The target is a polyketide cyclase from Kocuria.

Target sequence: MAEDPEKQWQHSDSIDIVVEPEVLYDMVTNPKRIGEWSPICRGGEWKNSGTGKVGDVFTGRNVVGDVEWTTISEVLVADHPREFAWLVAPDLGGVARWSYIIEPTDNGSRLTETWHVLPTGREWLRKNRGEDAPDKRREAARRGIPETLAAIKRVAENEAANGC

Starting nanobody, numbered sequentially: EVQLVESGGGLVQPGGSLRLSCTTSTSTIRFDSMGWYRQAPGKQRELVASISSGGRTNYADSMKGRFTISRDNARNTVFLEMNNLTTEDTAVYYCNAEEIFDVFRDRDYWGQGTQVTVSS

Computed backbone of the complex, before any changes:
């Protein structure tokens, strides 16, 4: 079978969480809480009094060792409680699209996290990094997405156990 | 401070083999990629091979079939087995490791290099 050219630019993974979809959605779409489960982002804020609607913009403060940078993201989908998606670097036309997809299960929710490098991001990588850069980015997502999902599960289920 | 230390270089006759090793000073950073580059006198540094944390390999076209890259994720160690060496493989070989943070952000680490000399 011919290799799907889109596979190198995307990854997704899923986890089952014993928390209702509405509660999970409200948790994972709050930028102030991102630092509770992100290995990189220490937290974020809605800009201009955003409330999580399509077109709202949020920031993320990222720290790894002594390296620090800010990301800016625009909400693309806000279909409570089923899907929340955002576009990274909207001022550049969007370099990556992320989403949380939440499906009800008998015992709670299935949370899927998706990541997709968009054409602007693909062009930048081809111009500014080596020919193996797409594979490196995808491999990083393959490791990072399950870790983030596991962390979200721990936070959500601990809160449910404590009556939050 | 992260340090990458290469070993296994040296002098070898044409047709010979060498195995390069690179150890890192840390087991707590999970590198998304490790690899080997080389630089011959008067030439630019070029990729030899890289390997992701999941084991996916990438080889420069001229190295295919002769060189094999592998890694030990638990020890943050990468290896390069070089077979059927020719004088054109003479170069300083550098270990590289990368952290990938997002589409734009990454961080490279480099070793000091180990000399490989292929001579009759």
């Amino acid at each position: 079978m011919a290799e799907d050219p889109e596979k190198q630019w995307q990854h997704s993974d899923s986890i089952d969480i014993v928390v209702e979809p509405e509660v999970l959605y409200d948790m994972v779409t709050n930028p102030k809480r991102i630092g509770e489960w992100s290995p990189i982002c220490r937290g974020g804020e809605w800009k201009n009094s955003g409330t999580g609607k399509v077109g709202d913009v949020f920031t993320g403060r990222n720290v790894v060792g002594d390296v620090e940078w800010t990301t800016i993201s625009e909400v693309l989908v806000a279909d409570h409680p089923r899907e929340f998606a955002w576009l990274v670097a909207p001022d550049l036309g969007g370099v990556a699209r992320w989403s949380y997809i939440i499906e009800p299960t008998d015992n709670g929710s299935r949370l899927t996290e998706t990541w997709h490098v968009l054409p602007t991001g693909r062009e930048w990588l081809r111009k500014n990094r080596g020919e193996d850069a797409p594979d490196k980015r995808r491999e990083a997502a393959r490791r990072g997405i399950p870790e983030t999902l596991a962390a979200i599960k721990r936070v959500a289920e601990n809160e449910a156990a404590n009556g939050c | 401070e992260v340090q990458l230390v290469e070993s296994g270089g040296g002098l070898v006759q044409p047709g010979g083999s060498l195995r390069l090793s690179c150890t890192t000073s840390t087991s707590t950073i999970r590198f998304d990629s490790m690899g080997w580059y080389r630089q011959a006198p008067g030439k630019q540094r070029e990729l030899v091979a890289s390997i992701s944390s999941g084991g996916r390999t990438n080889y420069a076209d001229s190295m295919k079939g002769r060189f094999t890259i592998s890694r030990d994720n638990a020890r943050n160690t990468v290896f390069l087995e070089m077979n059927n060496l020719t004088t054109e493989d003479t170069a300083v070989y550098y270990c590289n490791a990368e952290e990938i943070f997002d589409v734009f952000r990454d961080r490279d680490y480099w070793g000091q290099g180990t000399q490989v000399t292929v001579s009759s």

Every structure and binding effect described here is a computational prediction, not a measurement.

The first design makes the swap D32K in the nanobody's CDR1, where the aspartate rests against target A140 and forms a salt bridge with target R143. It ranks far worse than the starting sequence, which remains the working design. The variant cannot be placed on the target with confidence, but a likely explanation is that lysine turns an attraction to R143 into repulsion.

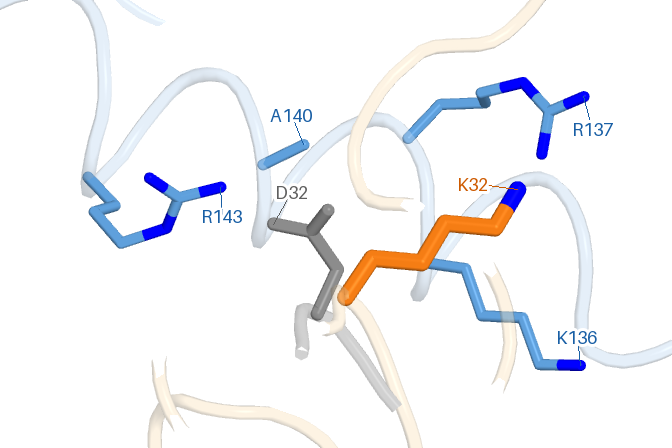
D32K overlaid on the starting pose, with the old side chain gray, the new one orange, and target K136, R137, A140 and R143 blue. Dashes in these pictures mark polar contacts in a single prediction; a bond that most other predictions lack is treated as absent in the text.

In CDR2, S52T and G54E are tried together. Binder S52 lies against E139 on a target helix, while G54 only grazes that residue. The pair ranks better and enters the working design. T52 adds a hydrogen bond to E139, and E54 makes a backbone hydrogen bond with E139 and a salt bridge with target R142. These gains seem to outweigh placing two glutamates close together and losing the packing of binder E98 against target K136, though neither swap can be credited alone.

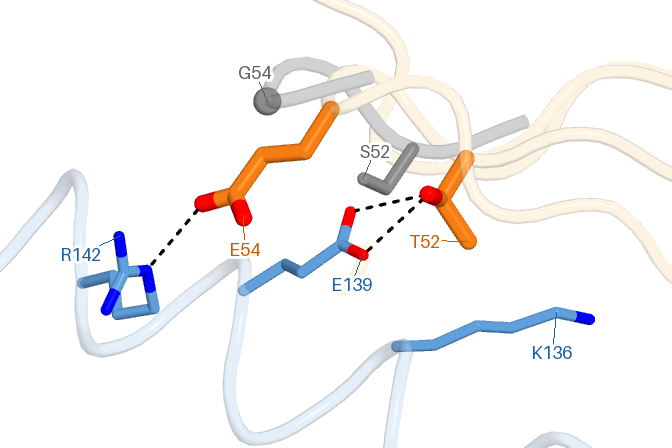
S52T and G54E beside target K136, E139 and R142.

R30H replaces a CDR1 arginine that forms a salt bridge with target E147 while pressing against the like-charged target R143. This design is predicted to bind better, and the swap is kept. H30 gives up the salt bridge but stays against R143 and hydrogen-bonds to it, while binder S33 loses contact with target K136. Histidine is mostly uncharged at neutral pH, so it probably relieves repulsion while offering R143 a polar partner.

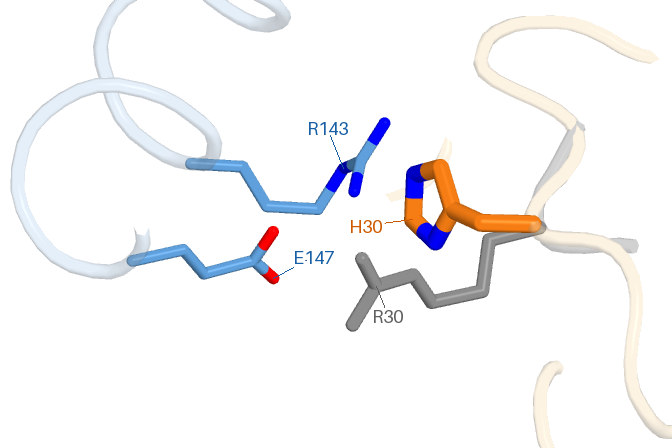
R30H with target R143 and E147.

In CDR3, F101M changes a phenylalanine that sits on a hydrophobic patch formed by target I40, V64 and W69. The design ranks worse, so F101 stays. Methionine reaches V64 and W69 but not I40. Elsewhere, binder D32 loses its salt bridge with target R143, and binder F104 leaves target L92. A slender, flexible side chain may cover the patch less well than a bulkier one.

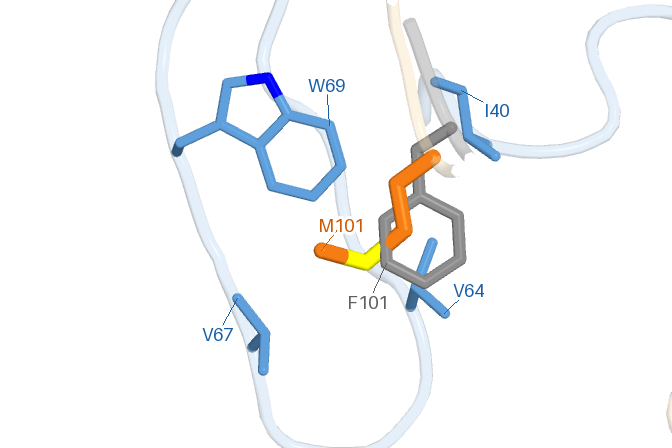
F101M among target I40, V64, V67 and W69.

V103I slightly enlarges a CDR3 residue that touches target V117 and L125 and makes a backbone hydrogen bond with target R137. Predicted binding is essentially unchanged, and the working design keeps valine. Isoleucine makes the same contacts, which suggests that its extra carbon fits but finds nothing useful to do.

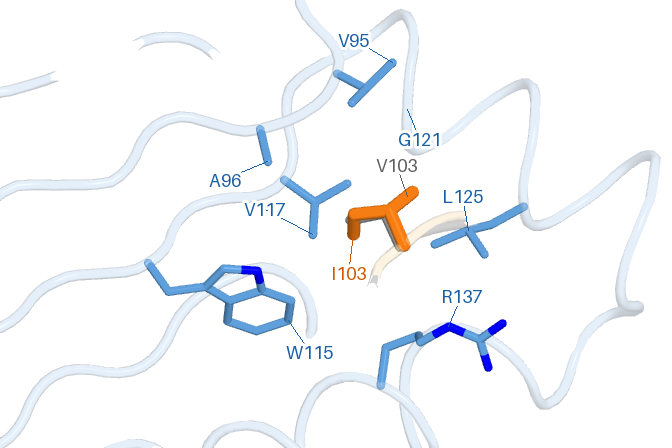
V103I with nearby target residues, including V95, V117, L125 and R137.

The next design pairs F104L with R105V in CDR3. Binder F104 contacts target L92, V95 and W124 and has a backbone hydrogen bond with target R129, while binder R105 leans on target W69. The result ranks better, and both swaps are carried forward. L104 keeps these interactions except the one with L92, and V105 still meets W69.

Binder S33 regains target K136, but the binder loses the D32 salt bridge and the packing of V103 and D106 against target L125 and R129, respectively. The contacts therefore do not readily explain the gain. Removing a positive charge from a loop that meets target arginines may help, but that swap is not tested alone.

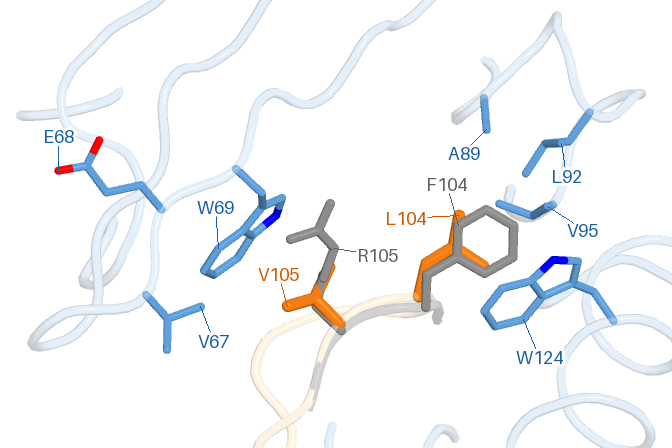
F104L and R105V with target residues including W69, L92, V95 and W124.

S33A removes the hydroxyl from the CDR1 serine that touches target K136. It is predicted to bind worse and is set aside. Alanine still touches K136, the binder's D32 salt bridge returns, and binder S53 and E54 gain hydrogen bonds with target E139. None of this accounts for the decline, although a small polar group may suit the lysine's surroundings better than a methyl.

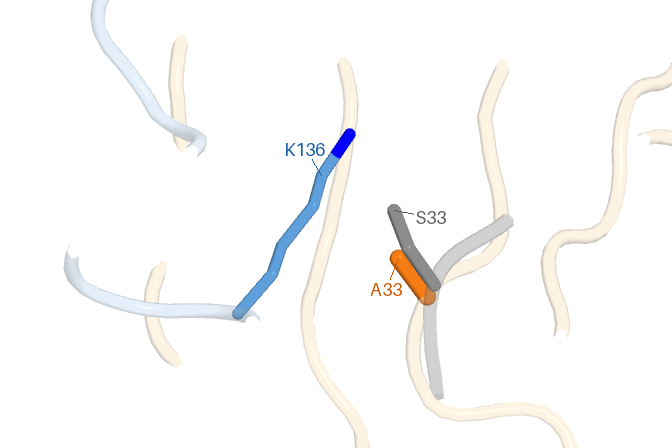
S33A next to target K136.

H30K revisits the CDR1 position where histidine now rests against target R143. The design ranks far worse, leaving H30 in place. Lysine hardly reaches R143, and a restored salt bridge from binder D32 and a hydrogen bond from binder S53 to target E139 do not compensate. Both arginine and lysine fare worse than histidine here, which suggests that a positive charge is unwelcome beside R143.

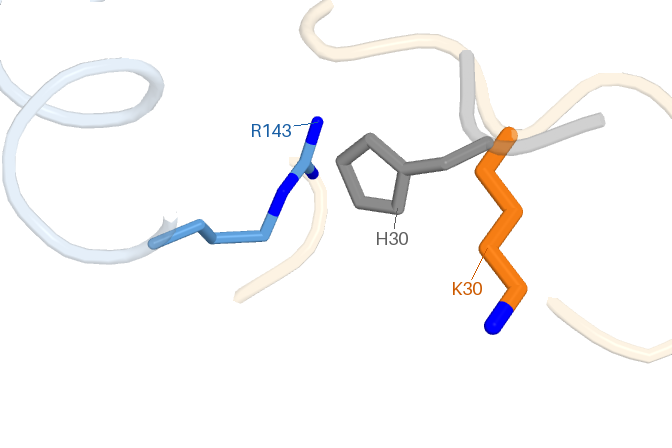
H30K next to target R143.

S33E and D102E together put glutamates into CDR1 and CDR3. Binder S33 contacts target K136, while D102 packs against and hydrogen-bonds to target W69 and makes a backbone hydrogen bond with target R137. Predicted binding is far worse, and neither swap is kept.

The local contacts look favorable nonetheless: E33 gains a salt bridge with K136, E102 preserves the aspartate's interactions, and binder V103 regains target V117 and L125. However, binder L104 loses its backbone hydrogen bond with target R129. The longer side chains may shift how the loops sit, but the cause is uncertain and either swap could be responsible.

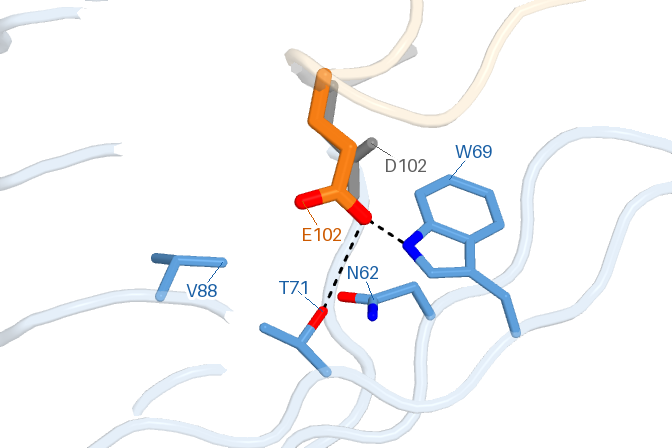
D102E with target N62, W69, T71 and V88.

Another CDR3 design combines F101L and D106E. In the working design, F101 covers target V64, V67 and W69, and D106 forms salt bridges with target R129 and R137. The pair ranks about the same and is not adopted. Leucine covers the same residues, and glutamate keeps the salt bridges while packing against R129, although binder D102 loses its backbone hydrogen bond with R137. A branched hydrophobe and a longer acid appear to be adequate substitutes, at least in combination.

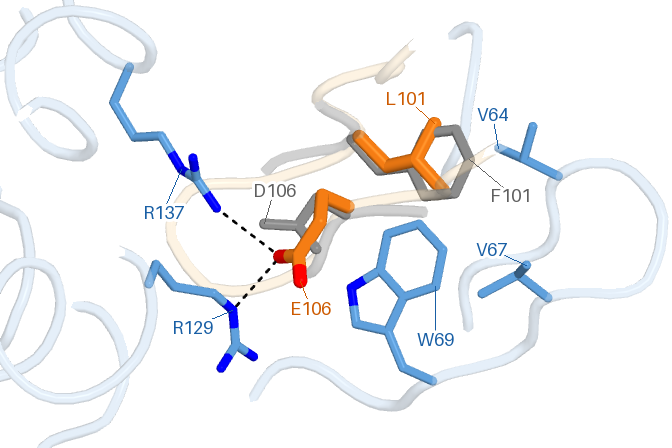
F101L and D106E with target V64, V67, W69, R129 and R137.

E54G and F101K alter separate parts of the interface. Binder E54 lies against target E139 and pairs with target R142, while F101 occupies the patch of target V64, V67 and W69. This design ranks far worse and is dropped. G54 makes a backbone hydrogen bond with E139 but cannot form the salt bridge, and K101 loses V67. Placing a charge on a hydrophobic surface is probably costly, though the lost ion pair may also contribute.

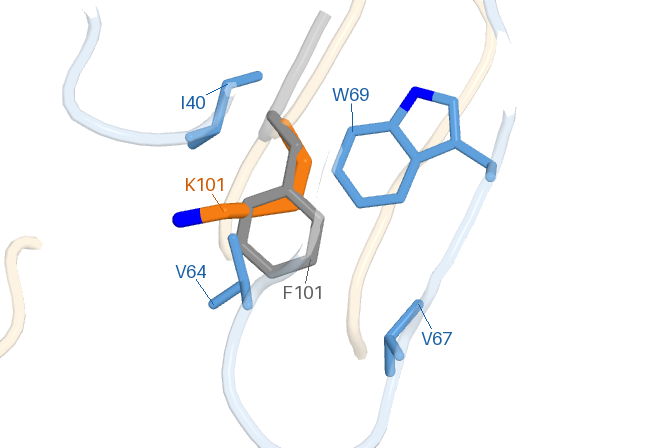
F101K among target I40, V64, V67 and W69.

D32V replaces the CDR1 aspartate, which in the working design only brushes target A140. The variant is predicted to bind far worse, so D32 stays. Valine makes fuller contact, reaching target K136, E139 and A140, while binder D102 loses its backbone hydrogen bond with target R137. Since lysine and valine both do badly here, the negative charge probably matters near target R143, even though the salt bridge comes and goes between models.

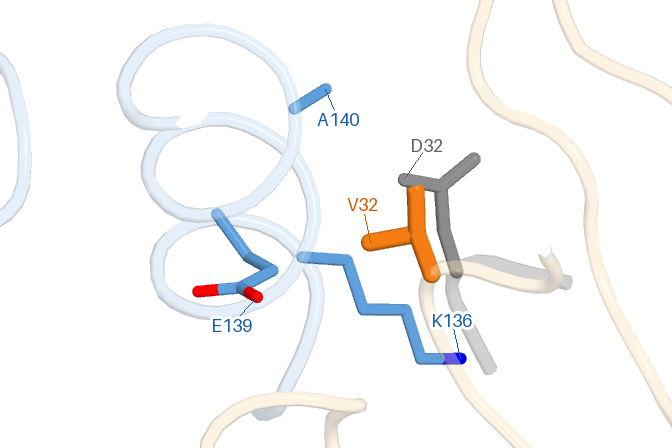
D32V with target K136, E139 and A140.

S50G in CDR2 is combined with L104H in CDR3. The serine hydrogen-bonds to target D132, and the leucine contacts target V95 and W124, with a backbone hydrogen bond to target R129. Together the swaps rank far worse, and the working design is unchanged. G50 has no consistent contact with the target, and H104 keeps W124 and the backbone bond but loses V95. The missing serine hydrogen bond, a polar ring in a hydrophobic site, or both could explain the drop.

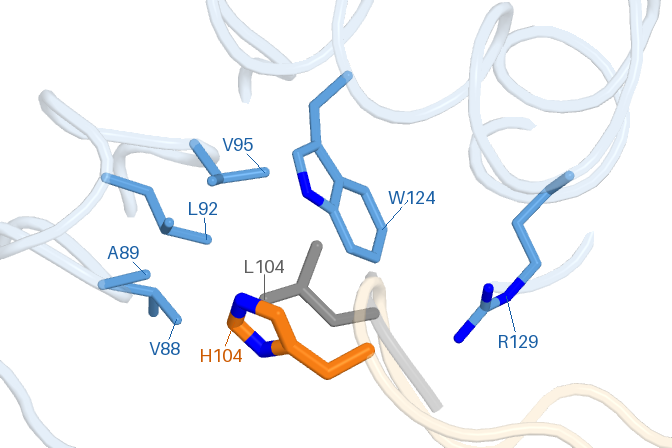
L104H with target residues including L92, V95, W124 and R129.

T28S trims a CDR1 threonine that has no lasting contact with the target. The ranking hardly moves, and T28 is retained. Serine does not engage the target either, as might be expected of a position outside the interface.

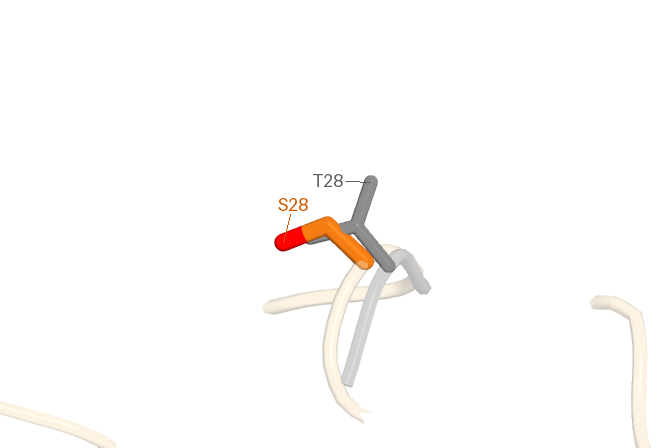
T28S, with no target residue close enough to be drawn.

L104F and R107W bring aromatic rings into CDR3. Binder L104 sits against target V95 and W124 with its backbone bond to target R129, and binder R107 forms a salt bridge with target D66. The design is predicted to bind far worse, and both swaps are discarded. F104 keeps V95 and W124 but loses the backbone bond, while W107 trades the salt bridge for contact with target V67. Packing improves elsewhere in CDR3, but binder S33 leaves target K136. Earlier working designs tolerate F104, so R107W is the likelier cause, though its effect is not isolated.

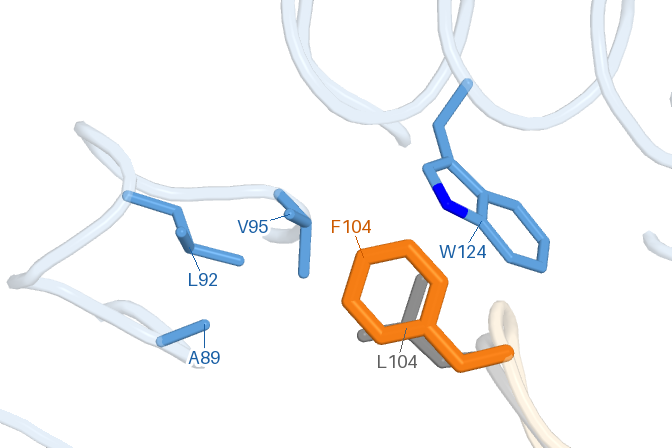
L104F with target A89, L92, V95 and W124.

The best design overall carries R30H, S52T, G54E, F104L and R105V. It ranks far better than the starting nanobody, and its interface is predicted with confidence.

Final sequence: EVQLVESGGGLVQPGGSLRLSCTTSTSTIHFDSMGWYRQAPGKQRELVASITSEGRTNYADSMKGRFTISRDNARNTVFLEMNNLTTEDTAVYYCNAEEIFDVLVDRDYWGQGTQVTVSS

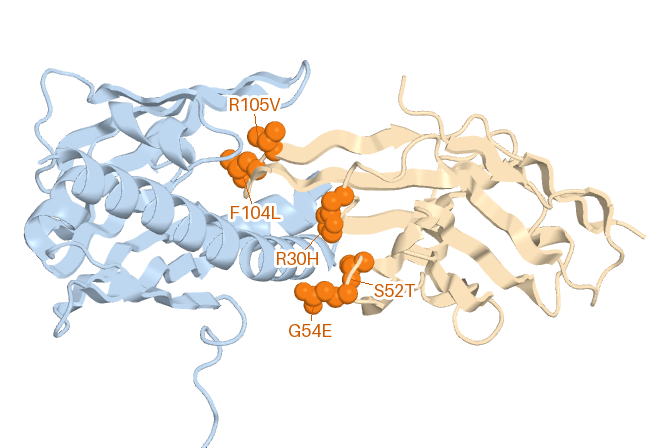
The final complex, with the target pale blue, the binder pale orange, and side chains that differ from the start shown as orange spheres.

Along the target's charged helical stretch from D132 to R143, the predictions favor polar and acidic partners. In CDR1, that means histidine at 30 against target R143, aspartate at 32, and serine at 33 beside target K136, which also pairs with binder E98. In CDR2, S50 and N58 hydrogen-bond to target D132, while T52 and E54, favored as a pair, engage target E139 and R142.

In CDR3, the predictions favor hydrophobic side chains interspersed with well-placed charges. Binder I100 lies along the same helix, a bulky nonpolar residue at 101 covers target V64, V67 and W69, and the aliphatic V103, L104 and V105 meet target V95, W124 and W69. Around them, binder D102 hydrogen-bonds to target W69, an acid at 106 pairs with target R129 and R137, and binder R107 pairs with target D66. The loop's backbone hydrogen bonds with those target arginines also appear worth preserving.

Single swaps argue against a positive charge at binder position 30, loss of the acid at 32, alanine at 33 and methionine at 101. Paired swaps cast less certain doubt on glycine at 50 or 54, lysine at 101, histidine at 104, tryptophan at 107, and glutamates at 33 and 102. Across this site, matching charge and polarity appears to serve predicted binding better than simply adding contacts.